Researcher: The target is a bacterial phage integrase family protein: MNITTRPLSTEEAVRLIVKSRSPWKEIFFLALYTGLRISDLLDLPYEDCPDMLLISEKKTGKTKPIDFTDLAKGYWNSLYKYGKPREFLFPYRDPSSYRKSIQSHCKKLGIDTYRIAFHSLRKSHAVIAYREGGLLQAKSTMNHSSIRVTEKYIETALKFDCGKVYDKIFLPGTKHILEEK

The starting design is a 70-residue minibinder: MKILIIIKVSLEEAIRQAKEAAEEYGKPGQEAYIYIERLPGGVIVTRIWLPDSEEERRRALREIRRLRRR

How does it sit?

Modeller: Its first strand pairs with the target's strand around Met52 and Leu54, while its other strands reach target Asp43, Pro45, Glu47, Glu87 and Phe88. All structures and binding outcomes here are computed, not measured.

Researcher: In round one, do tyrosine in place of binder Ile7 and isoleucine in place of Val45 enhance binding?

Modeller: No, predicted binding falls sharply. Ile7 rested against target Asp43, Leu44, Leu53 and Ile55, and Val45 against target Pro45. The variant finds no reliable placement. Crowding is plausible, but neither mutation can be singled out.

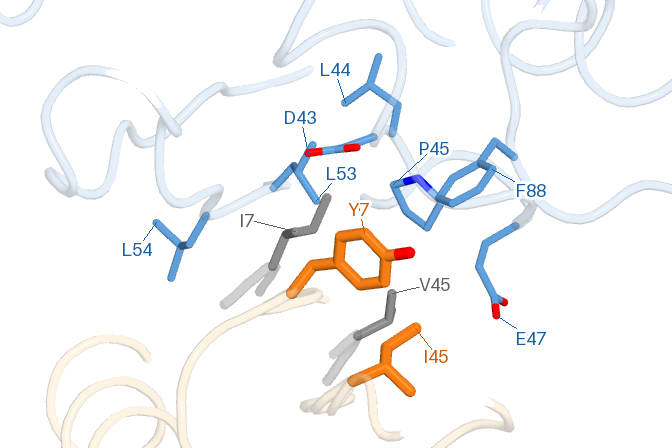
Tyrosine replaces Ile7 and isoleucine replaces Val45 near target Leu53 and Pro45, with old side chains gray, new ones orange and target residues blue. Dashes in these pictures mark polar contacts in a single prediction; the text counts only contacts that most of the models share.

Researcher: Would phenylalanine in place of Leu4 bind less well than the baseline?

Modeller: Yes, less well, by prediction. Either residue touches target Met52, but the binder moves, its Gln17 gaining a hydrogen bond to target Thr63 and its Lys8 losing packing against target Ser56. The ring may be too bulky.

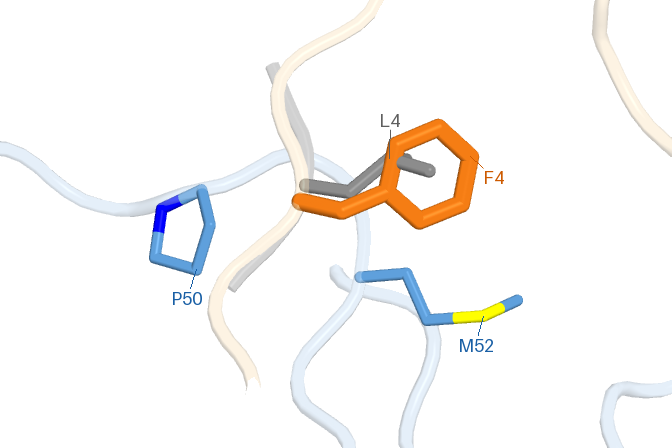
Phenylalanine replaces Leu4 near target Pro50 and Met52.

Researcher: Are serine in place of Lys8 and valine in place of Ala21 better or worse?

Modeller: Neither; predicted binding is about the same. Ser8 gives up lysine's hydrogen bonds to target Ser56 and Thr63, while Val21, on the first helix, reaches target Met52. Loss and gain may cancel.

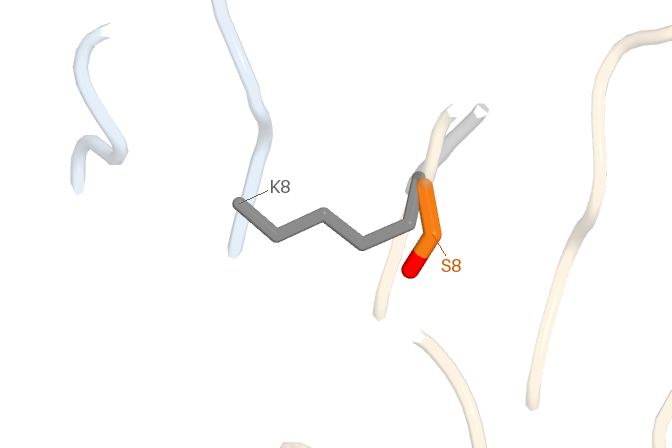
Serine replaces Lys8, with no target residue close enough to show.

Researcher: Would arginine in place of Gln17 mature affinity?

Modeller: Yes, predicted affinity improves, making this the baseline. From the first helix, glutamine only grazed target Thr63; the longer arginine also brushes Ser56, Gly61 and Lys62. Its reach may help, though such light contacts explain little.

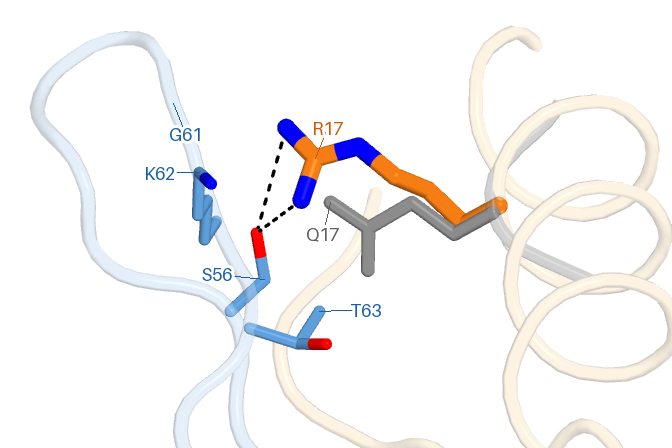
Arginine replaces Gln17 near target Ser56, Gly61, Lys62 and Thr63.

Researcher: How do you rate isoleucine in place of Val43?

Modeller: Harmful, the predictions say. This third-strand position still meets target Asp43 and Phe88, but the binder shifts and its Val45 leaves target Pro45. The extra carbon may push the sheet away.

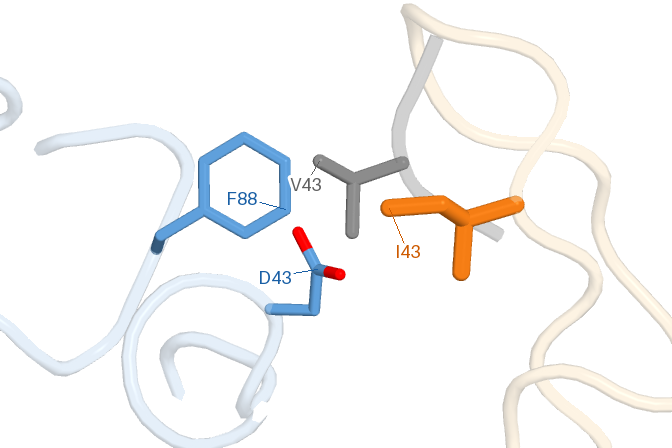
Isoleucine replaces Val43 beside target Asp43 and Phe88.

Researcher: Before I order valine in place of Ala32, does it hurt binding?

Modeller: Yes, predicted binding suffers. This loop position, previously without a lasting contact, now touches target Leu171. The binder also moves, bringing its Lys8 near target Lys58, where like charges may repel.

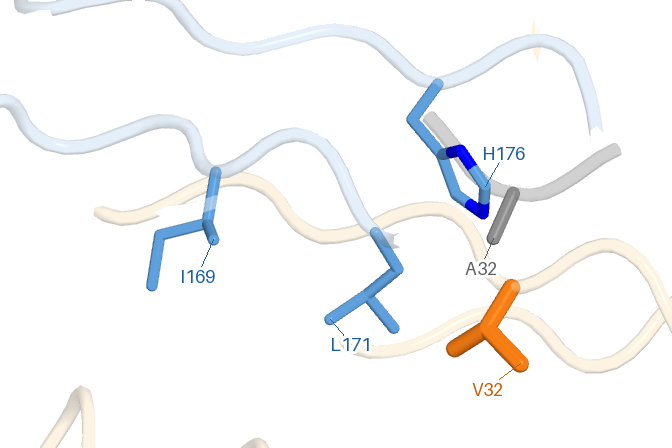
Valine replaces Ala32 near target Ile169, Leu171 and His176.

Researcher: Does tryptophan in place of Tyr25 enhance binding?

Modeller: No, it greatly reduces predicted binding. From the first helix, tyrosine covered target Met52 and Leu54; tryptophan keeps only Met52 as the binder shifts. The larger ring probably fits this hydrophobic patch poorly.

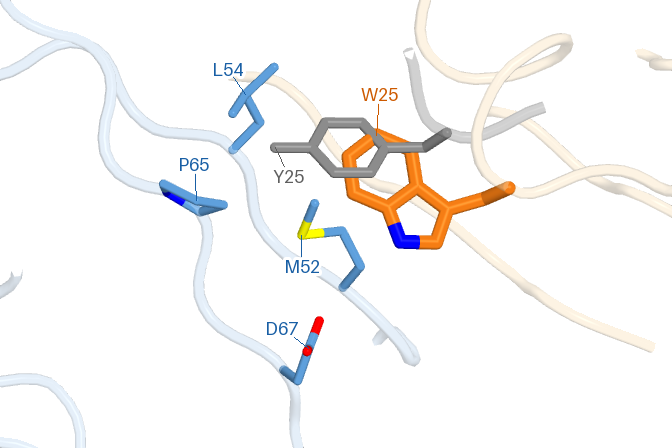
Tryptophan replaces Tyr25 near target Met52 and Leu54.

Researcher: Would phenylalanine in place of Ile6, with lysine in place of Pro40, bind less well?

Modeller: Yes, weaker binding is expected. Phe6 keeps target Leu54 and adds Thr63, while Lys40 keeps target Glu87 and adds a hydrogen bond involving backbone. These gains don't explain the decline, and either mutation could be responsible.

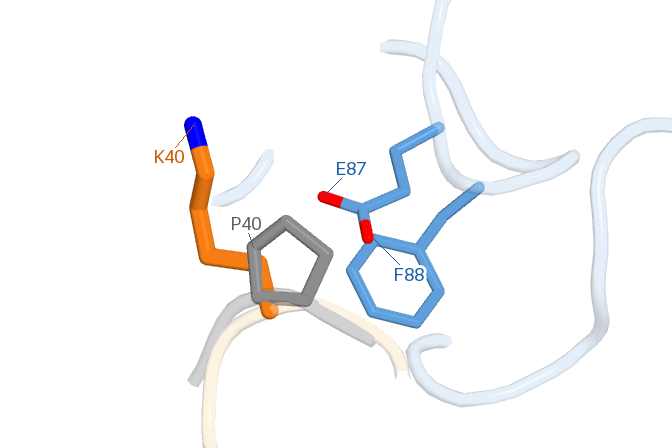
Lysine replaces Pro40 near target Glu87 and Phe88.

Researcher: Are isoleucine in place of Leu4 and glutamate in place of Leu61 better or worse?

Modeller: Better, as modelled, and both join the baseline. Ile4 touches target Leu54 as well as Met52, and its branched shape suits a strand. Binder position 61, on the second helix, makes no lasting contact either way. This round cannot divide the credit.

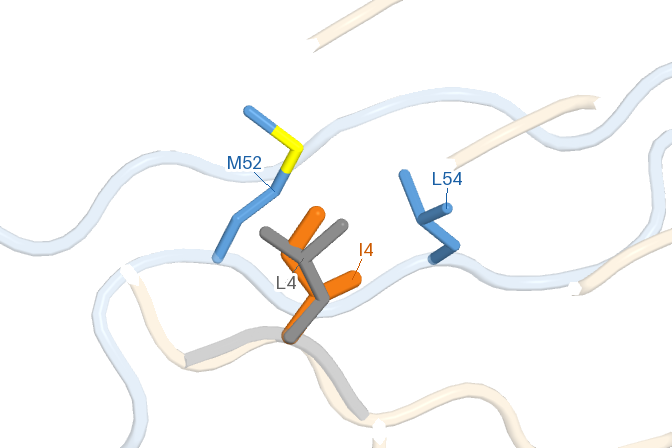
Isoleucine replaces Leu4 beside target Met52 and Leu54.

Researcher: On this baseline, would isoleucine in place of Val43 mature affinity?

Modeller: No, it again erodes predicted affinity. Target Asp43 and Phe88 remain in contact, but this time binder Tyr25 slips off target Leu54. Both attempts suggest that extra bulk here disturbs packing elsewhere.

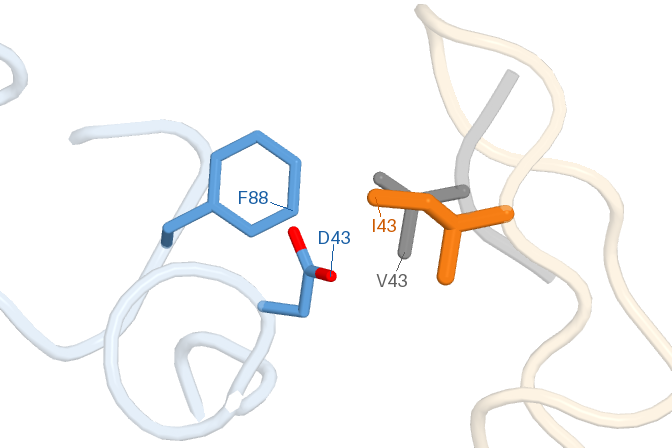
Isoleucine replaces Val43 next to target Asp43 and Phe88.

Researcher: How do you rate methionine in place of Ile7?

Modeller: Neutral, by prediction, so Ile7 stays. Isoleucine touched target Leu53 and Ile55 and paired its backbone with target Leu54. With methionine the binder docks differently, meeting target Ser56 instead, so a similar outcome need not mean a similar interface.

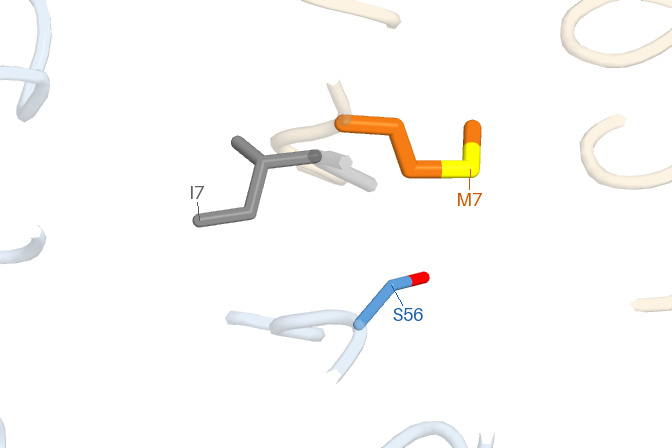
Methionine replaces Ile7 near target Ser56.

Researcher: Does alanine in place of Val45 hurt binding?

Modeller: Yes, predicted binding suffers badly. Alanine loses valine's contact with target Pro45, apparently being too short. Binder Leu39 reaches that proline instead, but Lys8, Arg17 and Tyr25 lose contacts with target Asp40, Gly61 and Leu54, respectively.

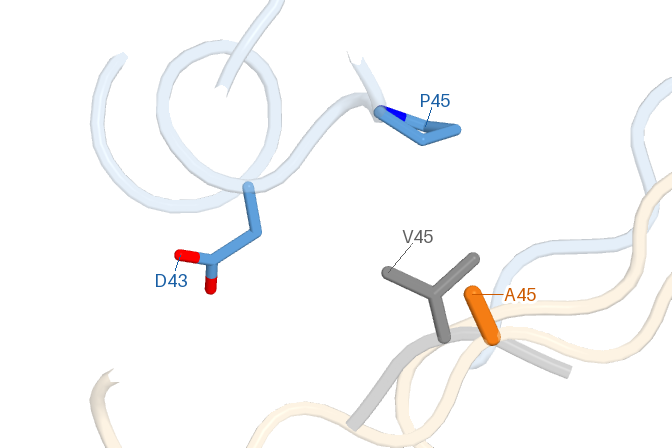
Alanine replaces Val45 near target Asp43 and Pro45.

Researcher: Do leucine in place of Ile4 and arginine in place of Lys8 enhance binding?

Modeller: No, predicted binding drops steeply. Leu4 loses target Leu54, as does binder Tyr25. Arg8 preserves the salt bridges lysine now makes with target Asp40 and Asp43, but approaches the positive target Lys58. Lost packing and repulsion could both contribute.

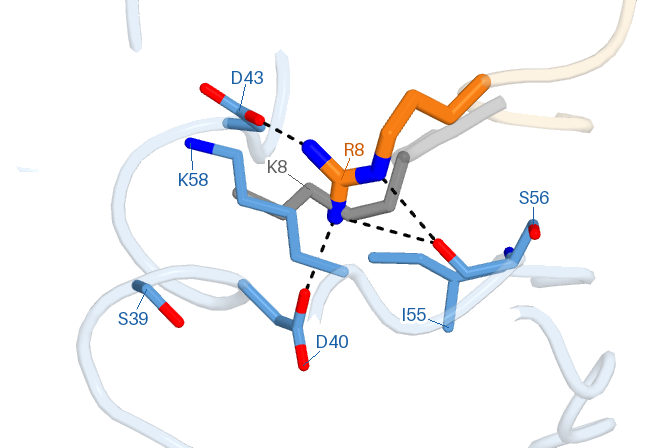
Arginine replaces Lys8 near target Asp40, Asp43 and Lys58.

Researcher: Would histidine in place of Tyr35 bind less well?

Modeller: No, it is predicted to bind better and becomes the baseline. Neither side chain at this second-strand position holds a target contact. The binder settles a little differently, but the contacts don't explain the gain.

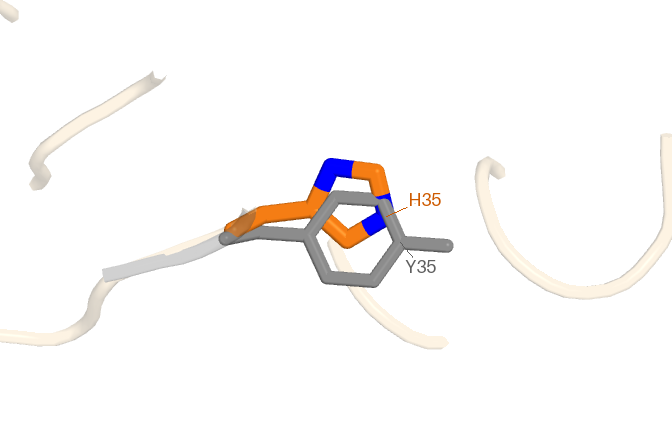
Histidine replaces Tyr35, with no target residue close enough to show.

Researcher: With His35 present, is methionine in place of Ile7 better or worse?

Modeller: Worse, in this prediction. The binder again docks differently, and Met7 has no lasting contact to replace isoleucine's with target Leu53, Leu54 and Ile55. Flexible methionine may hold the strand pairing less well, though earlier that carried no clear predicted cost.

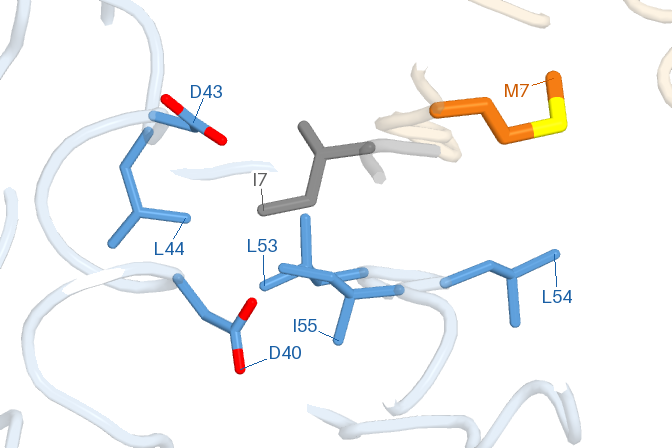
Methionine replaces Ile7 near target Leu53, Leu54 and Ile55.

Researcher: Would proline in place of Ser10 mature affinity?

Modeller: No, predicted affinity stays flat, so Ser10 remains. Neither residue engages the target steadily from this loop, which may explain the tolerance.

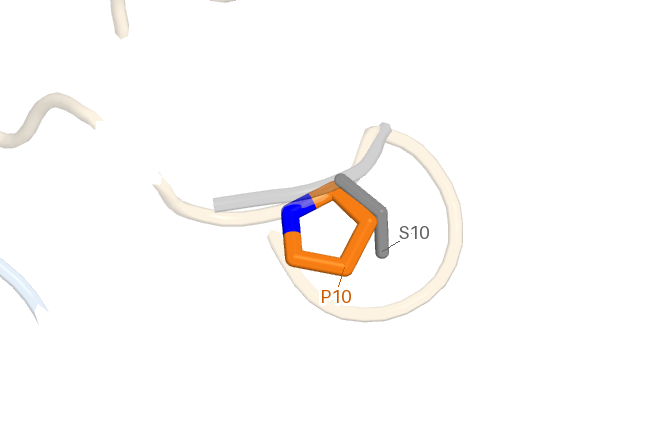
Proline replaces Ser10, with no target residue close enough to show.

Researcher: Which design comes out best?

Modeller: The one carrying Ile4, Arg17, His35 and Glu61, predicted to bind far better than the start through a confidently modelled interface: MKIIIIIKVSLEEAIRRAKEAAEEYGKPGQEAYIHIERLPGGVIVTRIWLPDSEEERRRAEREIRRLRRR

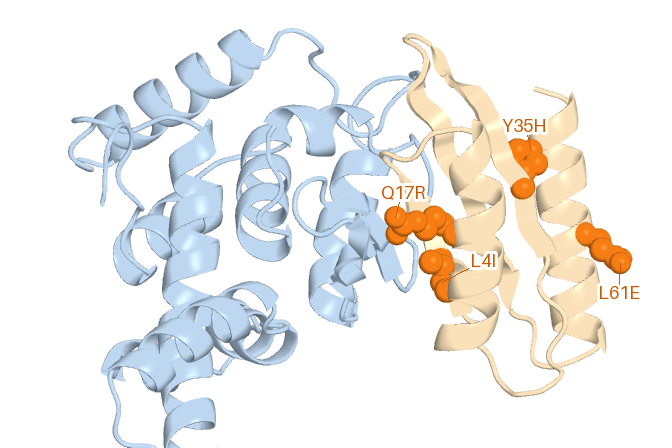
The final complex shows the target in pale blue, the binder in pale orange and the changed side chains as orange spheres.

Researcher: What does this target want from a binder?

Modeller: The predictions favor a strand paired with target Asp51, Met52 and Leu54, carrying branched, hydrophobic isoleucines at binder positions 3 to 7, with Tyr25 also covering that methionine and leucine. They favor compact valines at binder 43 and 45, against target Phe88 and Pro45.

Around this core, binder Lys8 forms salt bridges with target Asp40 and Asp43, and Arg47 with target Glu47. Arg17 hydrogen-bonds to target Thr63 and the backbone of Gly61, while Leu39 and Pro40 rest on target Phe88 and Glu87.

The predictions argue against bulkier side chains at binder 4, 25, 32 and 43, alanine at 45, methionine at 7 and, more tentatively, positive charge close to target Lys58.